A surface that mixes exposed aromatic rings with lysines poses a double problem: a binder has to cover the greasy parts without burying a charge that has no partner. This largely helical site on a DUF3168 domain-containing protein from Cytophagaceae is such a surface, and the binder is an antibody Fv. All structures and binding outcomes here come from a predictive model, with nothing measured at the bench.

Target: MKKTPLDILTILYKLLFASSLKTAITGSVYKQKRPTGSVLEDVVVNSLPVSGDQLQRGAGNVNIYVPDLLETVAGTELRIVDTARLKVLAELAVPLLTEFNCQQYRFWLGPTDVFEEPDTGQTYLNFRIEFQFFP

Starting design: VH: QVQLVQSGAEVKKPGSSVKVSCKASGGTFSEHAYHWVRQAPGQGLEWIGRILALFDLINYNQKFKGRATITADKSTSTAYMELSSLRSEDTAVYYCAREDDDDNSIFAYWGQGTLVTVSS VL: QIQLTQSPSSLSASVGDRVTITCSASSSSYDLYWYQQKPGKAPKAWIYYASNLMSGVPSRFSGSGSGTDYTLTISSLQPEDFATYYCQQIEGTIFTFGGGTKVEIK

Computed backbone of the complex, before any changes:
Amino acid sequence: MKKTPLDILTILYKLLFASSLKTAITGSVYKQKRPTGSVLEDVVVNSLPVSGDQLQRGAGNVNIYVPDLLETVAGTELRIVDTARLKVLAELAVPLLTEFNCQQYRFWLGPTDVFEEPDTGQTYLNFRIEFQFFP
Amino acid sequence: QVQLVQSGAEVKKPGSSVKVSCKASGGTFSEHAYHWVRQAPGQGLEWIGRILALFDLINYNQKFKGRATITADKSTSTAYMELSSLRSEDTAVYYCAREDDDDNSIFAYWGQGTLVTVSS
Amino acid sequence: QIQLTQSPSSLSASVGDRVTITCSASSSSYDLYWYQQKPGKAPKAWIYYASNLMSGVPSRFSGSGSGTDYTLTISSLQPEDFATYYCQQIEGTIFTFGGGTKVEIK
């Protein structure tokens, strides 16, 4: 059966939800989006298009949200990236996401990046996960 | 059609062990998470643990850590739960359950239950 | 370790009544589920993520809440709704059931 972006979502969700990363975060693991306005440490999985050929390729994103630190310097509040916390969570995530192979598919870690989420005063770590599905 | 068929009822003595099986119908057994839940007579539901065999991920309720062992045999599409050092309060119906396919971890499929009676 | 408190532990109501069951958690989470169980049967998945009905669940059922306080509501109780309802919450990788609410029809 041909695979879709929903299959990538399910694979990553089930892996991450059963992992030590889920235990370590204050929120939860979500497909596509987390509850509006969440200020918790959440993991969000989304997917990119999956090819329609015989050897299908696709990708997903794993986003790990961490609240920024609020520091007062000379009477001014500053929003500072919580680098230490992001590193702790990355150390739990990377081994899960680096490489996996089974009879039906494989995935591996692609580019990683760090982005601001100003609406909730957070920073998120982005992992791109590349997929190849076997017929 | 997803179907979970559990092993038959057992009567055990205190201090012994029991191993309950849960055979799943379907092809891709290892890609789904399987849970064990028990229910003592007249009581509520109690979660024991979860296995996701594809990734070798197993989680236990801390209450049962050290006594419960959850395993799976991919070749027979069967999950197992072994509970050791049995006591009378372990008398319960033991259910296996599989998570939903899609958007959540709700237990969408349940076995018929296995009554385990611990008495002297 | 989450504690889930369901109230009431049991209730009796007439066909057509509006019934509300509550579930209160000791810590905040978005992973809250509901199950229906009839005597002698395995539980059935009923509501996921607090408010989403499983397929085949009648529209008279609804769920709501966030954070630590959640409700399951039956807008017009029917004879087939006589059952025990359990909430379940997930903290980390640990699943916890509430104590259950038994709904009896008068």

Numbering runs sequentially along each chain, and antibody residues are marked VH or VL. Each candidate is built from and compared with the reference, the best design so far.

## Candidate 1: VH E31->N / VL G92->E

VH E31 grazes target K14 and Q104, while VL G92 makes a backbone hydrogen bond to target K22. The pair is predicted to weaken binding sharply. No reliable pose emerges, so contacts cannot explain the loss.

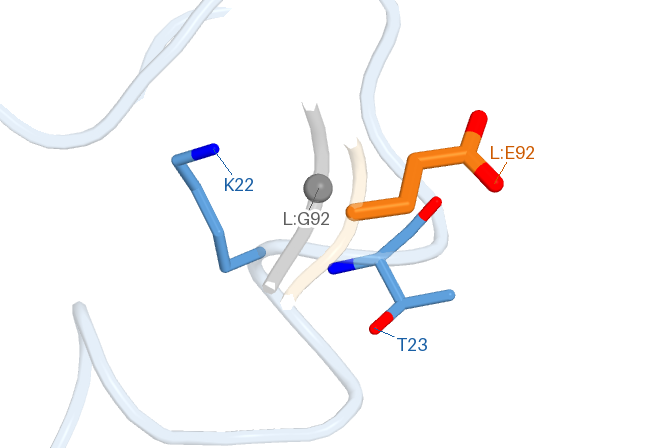
VL G92->E beside target K22 and T23, with the old residue gray, the new one orange and the target blue. Here and below, any dashes link polar atoms that lie close in one sampled model; only those that persist from model to model count as bonds in the text.

## Candidate 2: VH D101->S / VH D102->S

Neither CDR-H3 aspartate has a steady target partner. Predicted binding is essentially unchanged, and the reference stays. VH S101 brushes target T10, K14 and K31, and VH S102 forms a backbone hydrogen bond to target K31. These two charges appear dispensable.

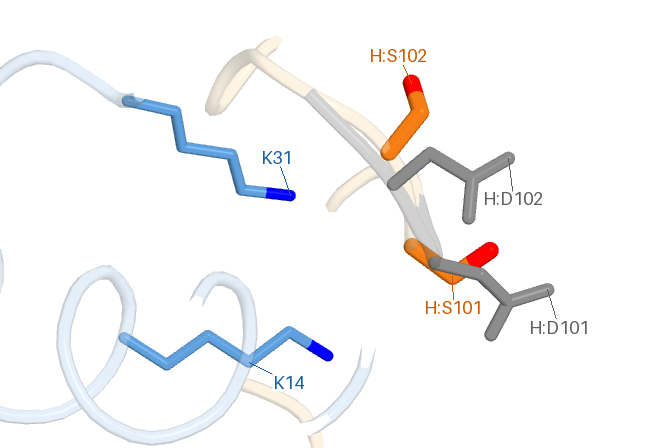
VH D101->S / VH D102->S near target K14 and K31.

## Candidate 3: VH N104->W / VL G92->N

VH N104 skims target Y13, and VL G92 bonds to target K22. This candidate is expected to be a much weaker binder. It cannot be placed with confidence; either larger side chain might crowd the interface.

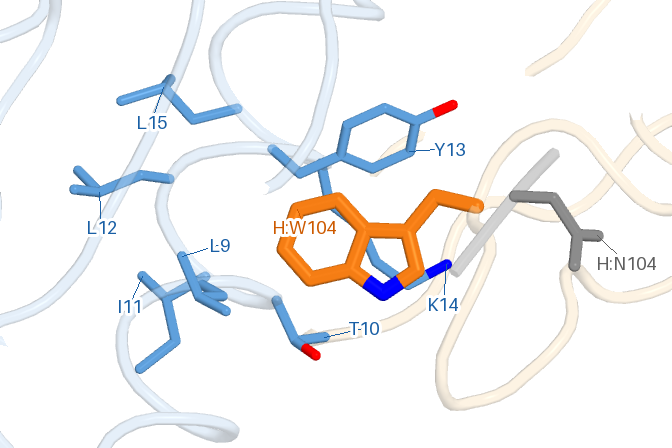
VH N104->W laid onto the reference pose, beside target L9 through L15.

## Candidate 4: VH E31->Y / VL I90->E

VH E31 lightly touches target K14 and Q104, whereas VL I90 rests against target F17. Changing both is predicted to diminish binding greatly, and the pose becomes uncertain. A carboxylate against a phenyl ring is plausibly costly, though the tyrosine may contribute.

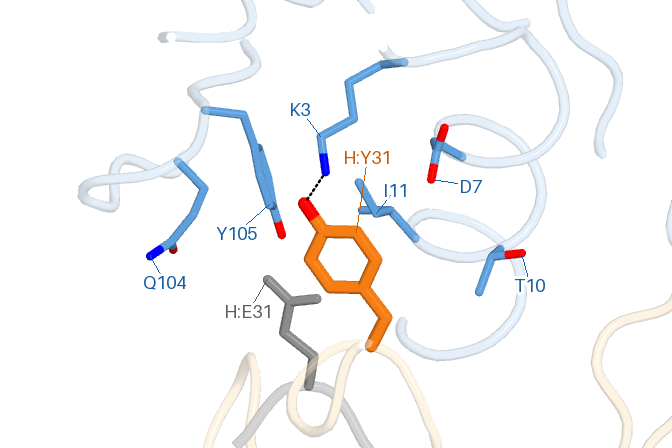
VH E31->Y near target residues including T10, I11, Q104 and Y105.

## Candidate 5: VL Y49->D / VL G92->Y

VL Y49 just reaches target Y13, and VL G92 holds target K22 through the backbone. The model predicts far weaker binding. Without a dependable pose, the cause stays open.

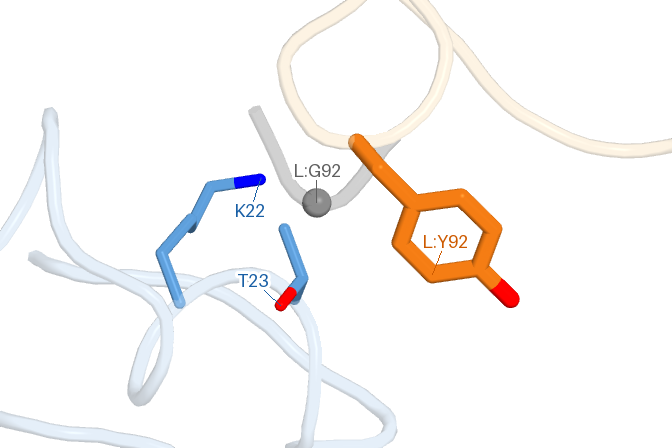
VL G92->Y beside target K22 and T23.

## Candidate 6: VH N59->M / VL G92->W

VH N59 sits at the fringe of target A18, while VL G92 again has target K22 as its partner. A far weaker binder is expected, with no convincing pose, so the start remains the reference. Every replacement of this glycine has fared badly, although always alongside another substitution. The loop may need its small size or unusual backbone freedom.

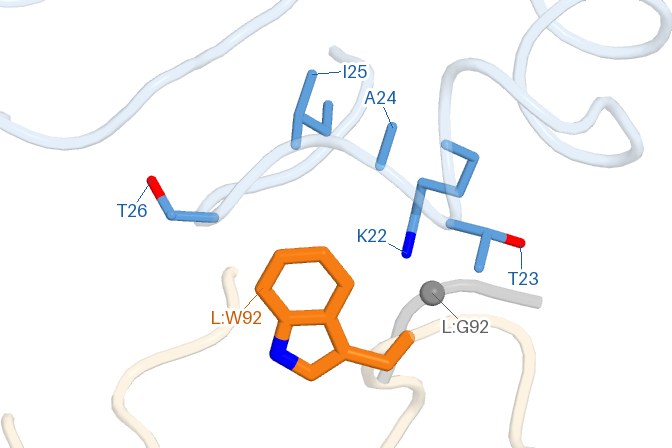
VL G92->W laid onto the reference pose, near target K22 through T26.

## Candidate 7: VH L54->I / VH D101->T

VH L54 lies against target F100 and C102; VH D101 has no lasting contact. These substitutions are predicted to boost binding greatly, and the candidate becomes the reference.

VH I54 now meets target F100 and Y105, and VH T101 grazes target T10 and K14, while VH D103 loses its salt bridge to target K31. Isoleucine branches closer to the backbone than leucine and may fit the aromatic patch better, but its effect is not isolated.

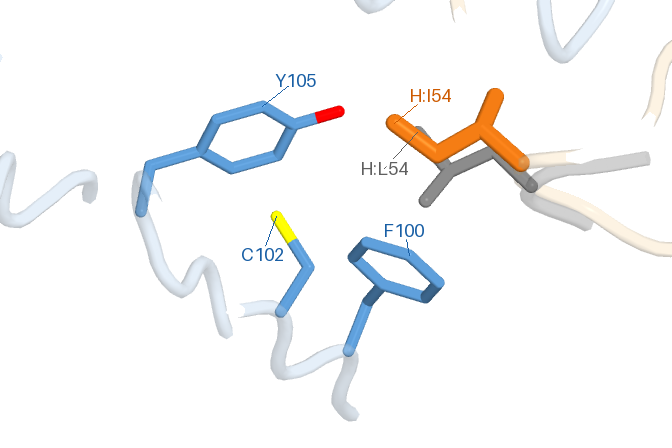
VH L54->I among target F100, C102 and Y105.

## Candidate 8: VH I54->L / VL Y30->F

VH I54 contacts target F100 and Y105, and VL Y30 leans on target P35 and L40. The result is expected to be a weaker binder and is set aside. VH L54 retains only target F100, and VL F30 has no steady partner. Either loss could matter.

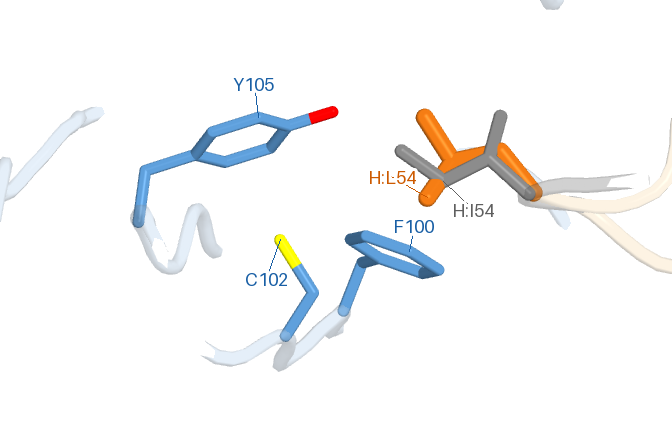
VH I54->L among target F100, C102 and Y105.

## Candidate 9: VH L57->I / VH S105->E

VH L57 covers target A18, and VH S105 touches target F17. The pair is predicted to strengthen binding, so both carry forward. VH I57 stays on target A18, though VH R50 loses that contact. VH E105 lies against target Y13 and F17 and hydrogen-bonds to the tyrosine. Glutamate's longer reach may help, as may isoleucine's shape.

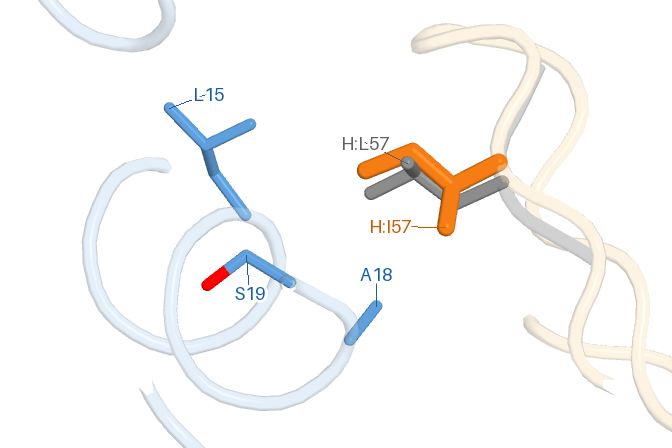
VH L57->I near target L15, A18 and S19.

## Candidate 10: VH Y34->I / VH N104->P

Neither residue steadily touches the target in the current reference. A stronger binder is expected, and it takes over as the reference.

VH P104 nestles against target Y13, K14 and F17, while VH I34 makes no steady contact. Target K14 trades VH E31 and L52 for VH H32 and E99, and target A18 regains VH R50 but loses a hydrogen bond from VH N59. Proline may stiffen CDR-H3 while supplying a compact nonpolar surface, although VH I34 could act indirectly.

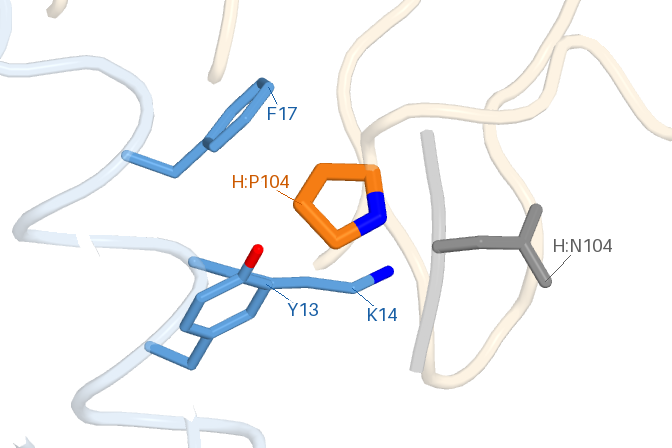
VH N104->P by target Y13, K14 and F17, with the previous binder laid onto the new pose.

## Candidate 11: VH R50->Q / VH D102->N

VH R50 rests on target A18. VH D102 hydrogen-bonds to target T10 and, through the backbone, to target K31. Predicted binding holds level, and the reference stands.

VH Q50 only brushes target A18, and VH N102 keeps just the backbone bond. VL F95 leaves target F17, while VH N59 regains its bond to the backbone of target A18, perhaps offsetting the losses.

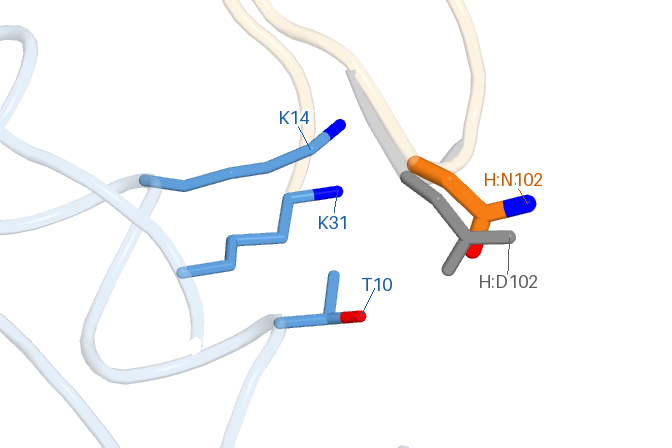
VH D102->N near target T10, K14 and K31.

## Candidate 12: VH L52->W / VL I90->F

VH L52 skims target K14 and A18, and VL I90 sits against target F17. This combination is predicted to diminish binding severely and is dropped.

VH W52 spreads over target K14, L15 and A18, and VL F90 still meets target F17, but VL G92 loses its bond to target K22. The larger rings may push CDR-L3 out of position despite the added contact.

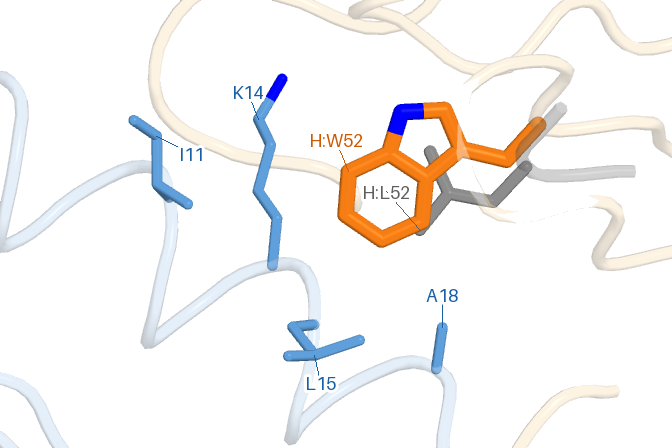
VH L52->W beside target I11, K14, L15 and A18.

## Candidate 13: VH E99->S / VL F95->L

VH E99 lies along target K14 and forms a salt bridge with it; VL F95 contacts target F17. Binding is predicted to weaken, leaving the reference in place. Neither smaller replacement holds a target contact, and VH H32 loses its bond to target K14. Other VH residues pick up that lysine, but probably cannot make up for the lost charge pair and aromatic contact.

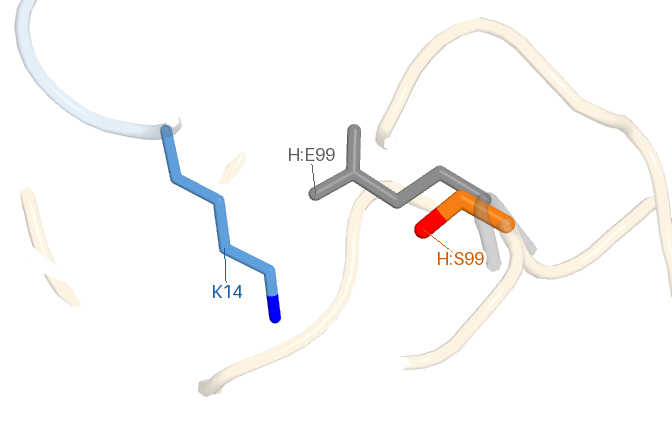
VH E99->S beside target K14.

## Candidate 14: VH T101->D / VH E105->S

VH T101 makes a backbone hydrogen bond to target K14, and VH E105 engages target Y13 and F17. The candidate is expected to bind about as well as the reference, which is retained.

VH D101 preserves the backbone bond, and VH S105 keeps only target F17. VL F95 slips off that ring, and the VH D103 salt bridge to target K31, present again in the reference, disappears. This tolerance hints that the isoleucines mattered more in candidates 7 and 9, though the loop has since changed.

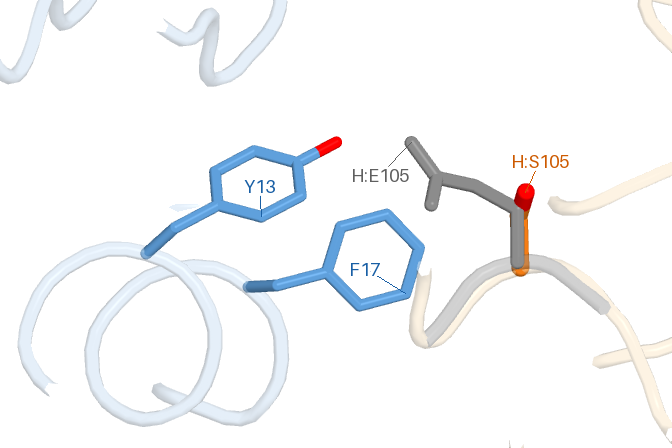
VH E105->S near target Y13 and F17.

## Candidate 15: VH F55->M / VH P104->L

VH F55 spans target L15, F100 and F107, while VH P104 meets target Y13, K14 and F17. Replacing both is predicted to weaken binding drastically. VH M55 misses target F107, VH L104 has no stable contact, and VH I54 loses target F100. Flexible chains seem poor stand-ins for these rings, though the two effects cannot be separated.

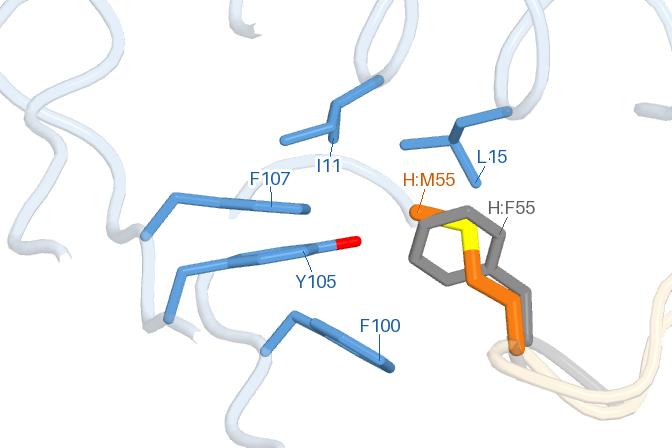
VH F55->M among target I11, L15, F100, Y105 and F107.

## What this target wants

Candidate 10 is the best overall, with a confidently modelled interface and far stronger predicted binding than the start. It carries VH Y34->I / L54->I / L57->I / D101->T / N104->P / S105->E, with VL unchanged.

Final design: VH: QVQLVQSGAEVKKPGSSVKVSCKASGGTFSEHAIHWVRQAPGQGLEWIGRILAIFDIINYNQKFKGRATITADKSTSTAYMELSSLRSEDTAVYYCAREDTDDPEIFAYWGQGTLVTVSS VL: QIQLTQSPSSLSASVGDRVTITCSASSSSYDLYWYQQKPGKAPKAWIYYASNLMSGVPSRFSGSGSGTDYTLTISSLQPEDFATYYCQQIEGTIFTFGGGTKVEIK

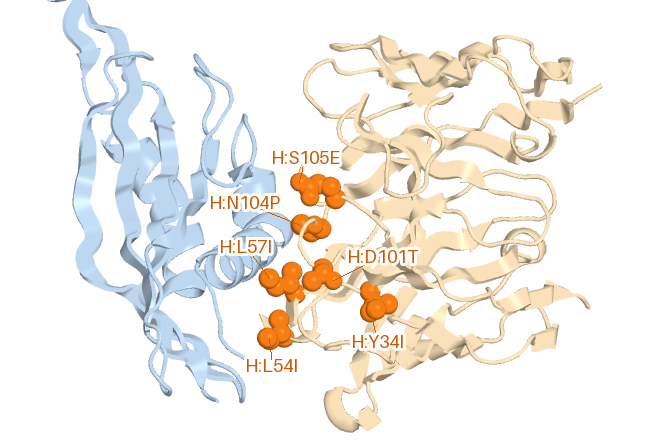
The final complex, with the target pale blue, the binder pale orange and side chains that differ from the start as orange spheres.

The predictions favor closely fitted nonpolar side chains: isoleucine at VH 54 against target F100 and Y105, phenylalanine at VH 55 across target L15, F100 and F107, and a branched aliphatic residue at VH 57 over target A18. Around target F17, they favor VH P104, VL I90 and VL F95.

For the lysines, they favor an acid at VH 99 to pair with target K14, and glycine at VL 92 for the backbone bond to target K22. VH 50, 101, 102 and 105 appear more forgiving.

Because substitutions came in pairs, each preference is an inference. With that caveat, the predictions argue against a side chain at VL 92, charge at VL 90, large rings at VH 52 and VL 90, trimming VH 99 and VL 95, and flexible replacements for the rings at VH 55 and 104.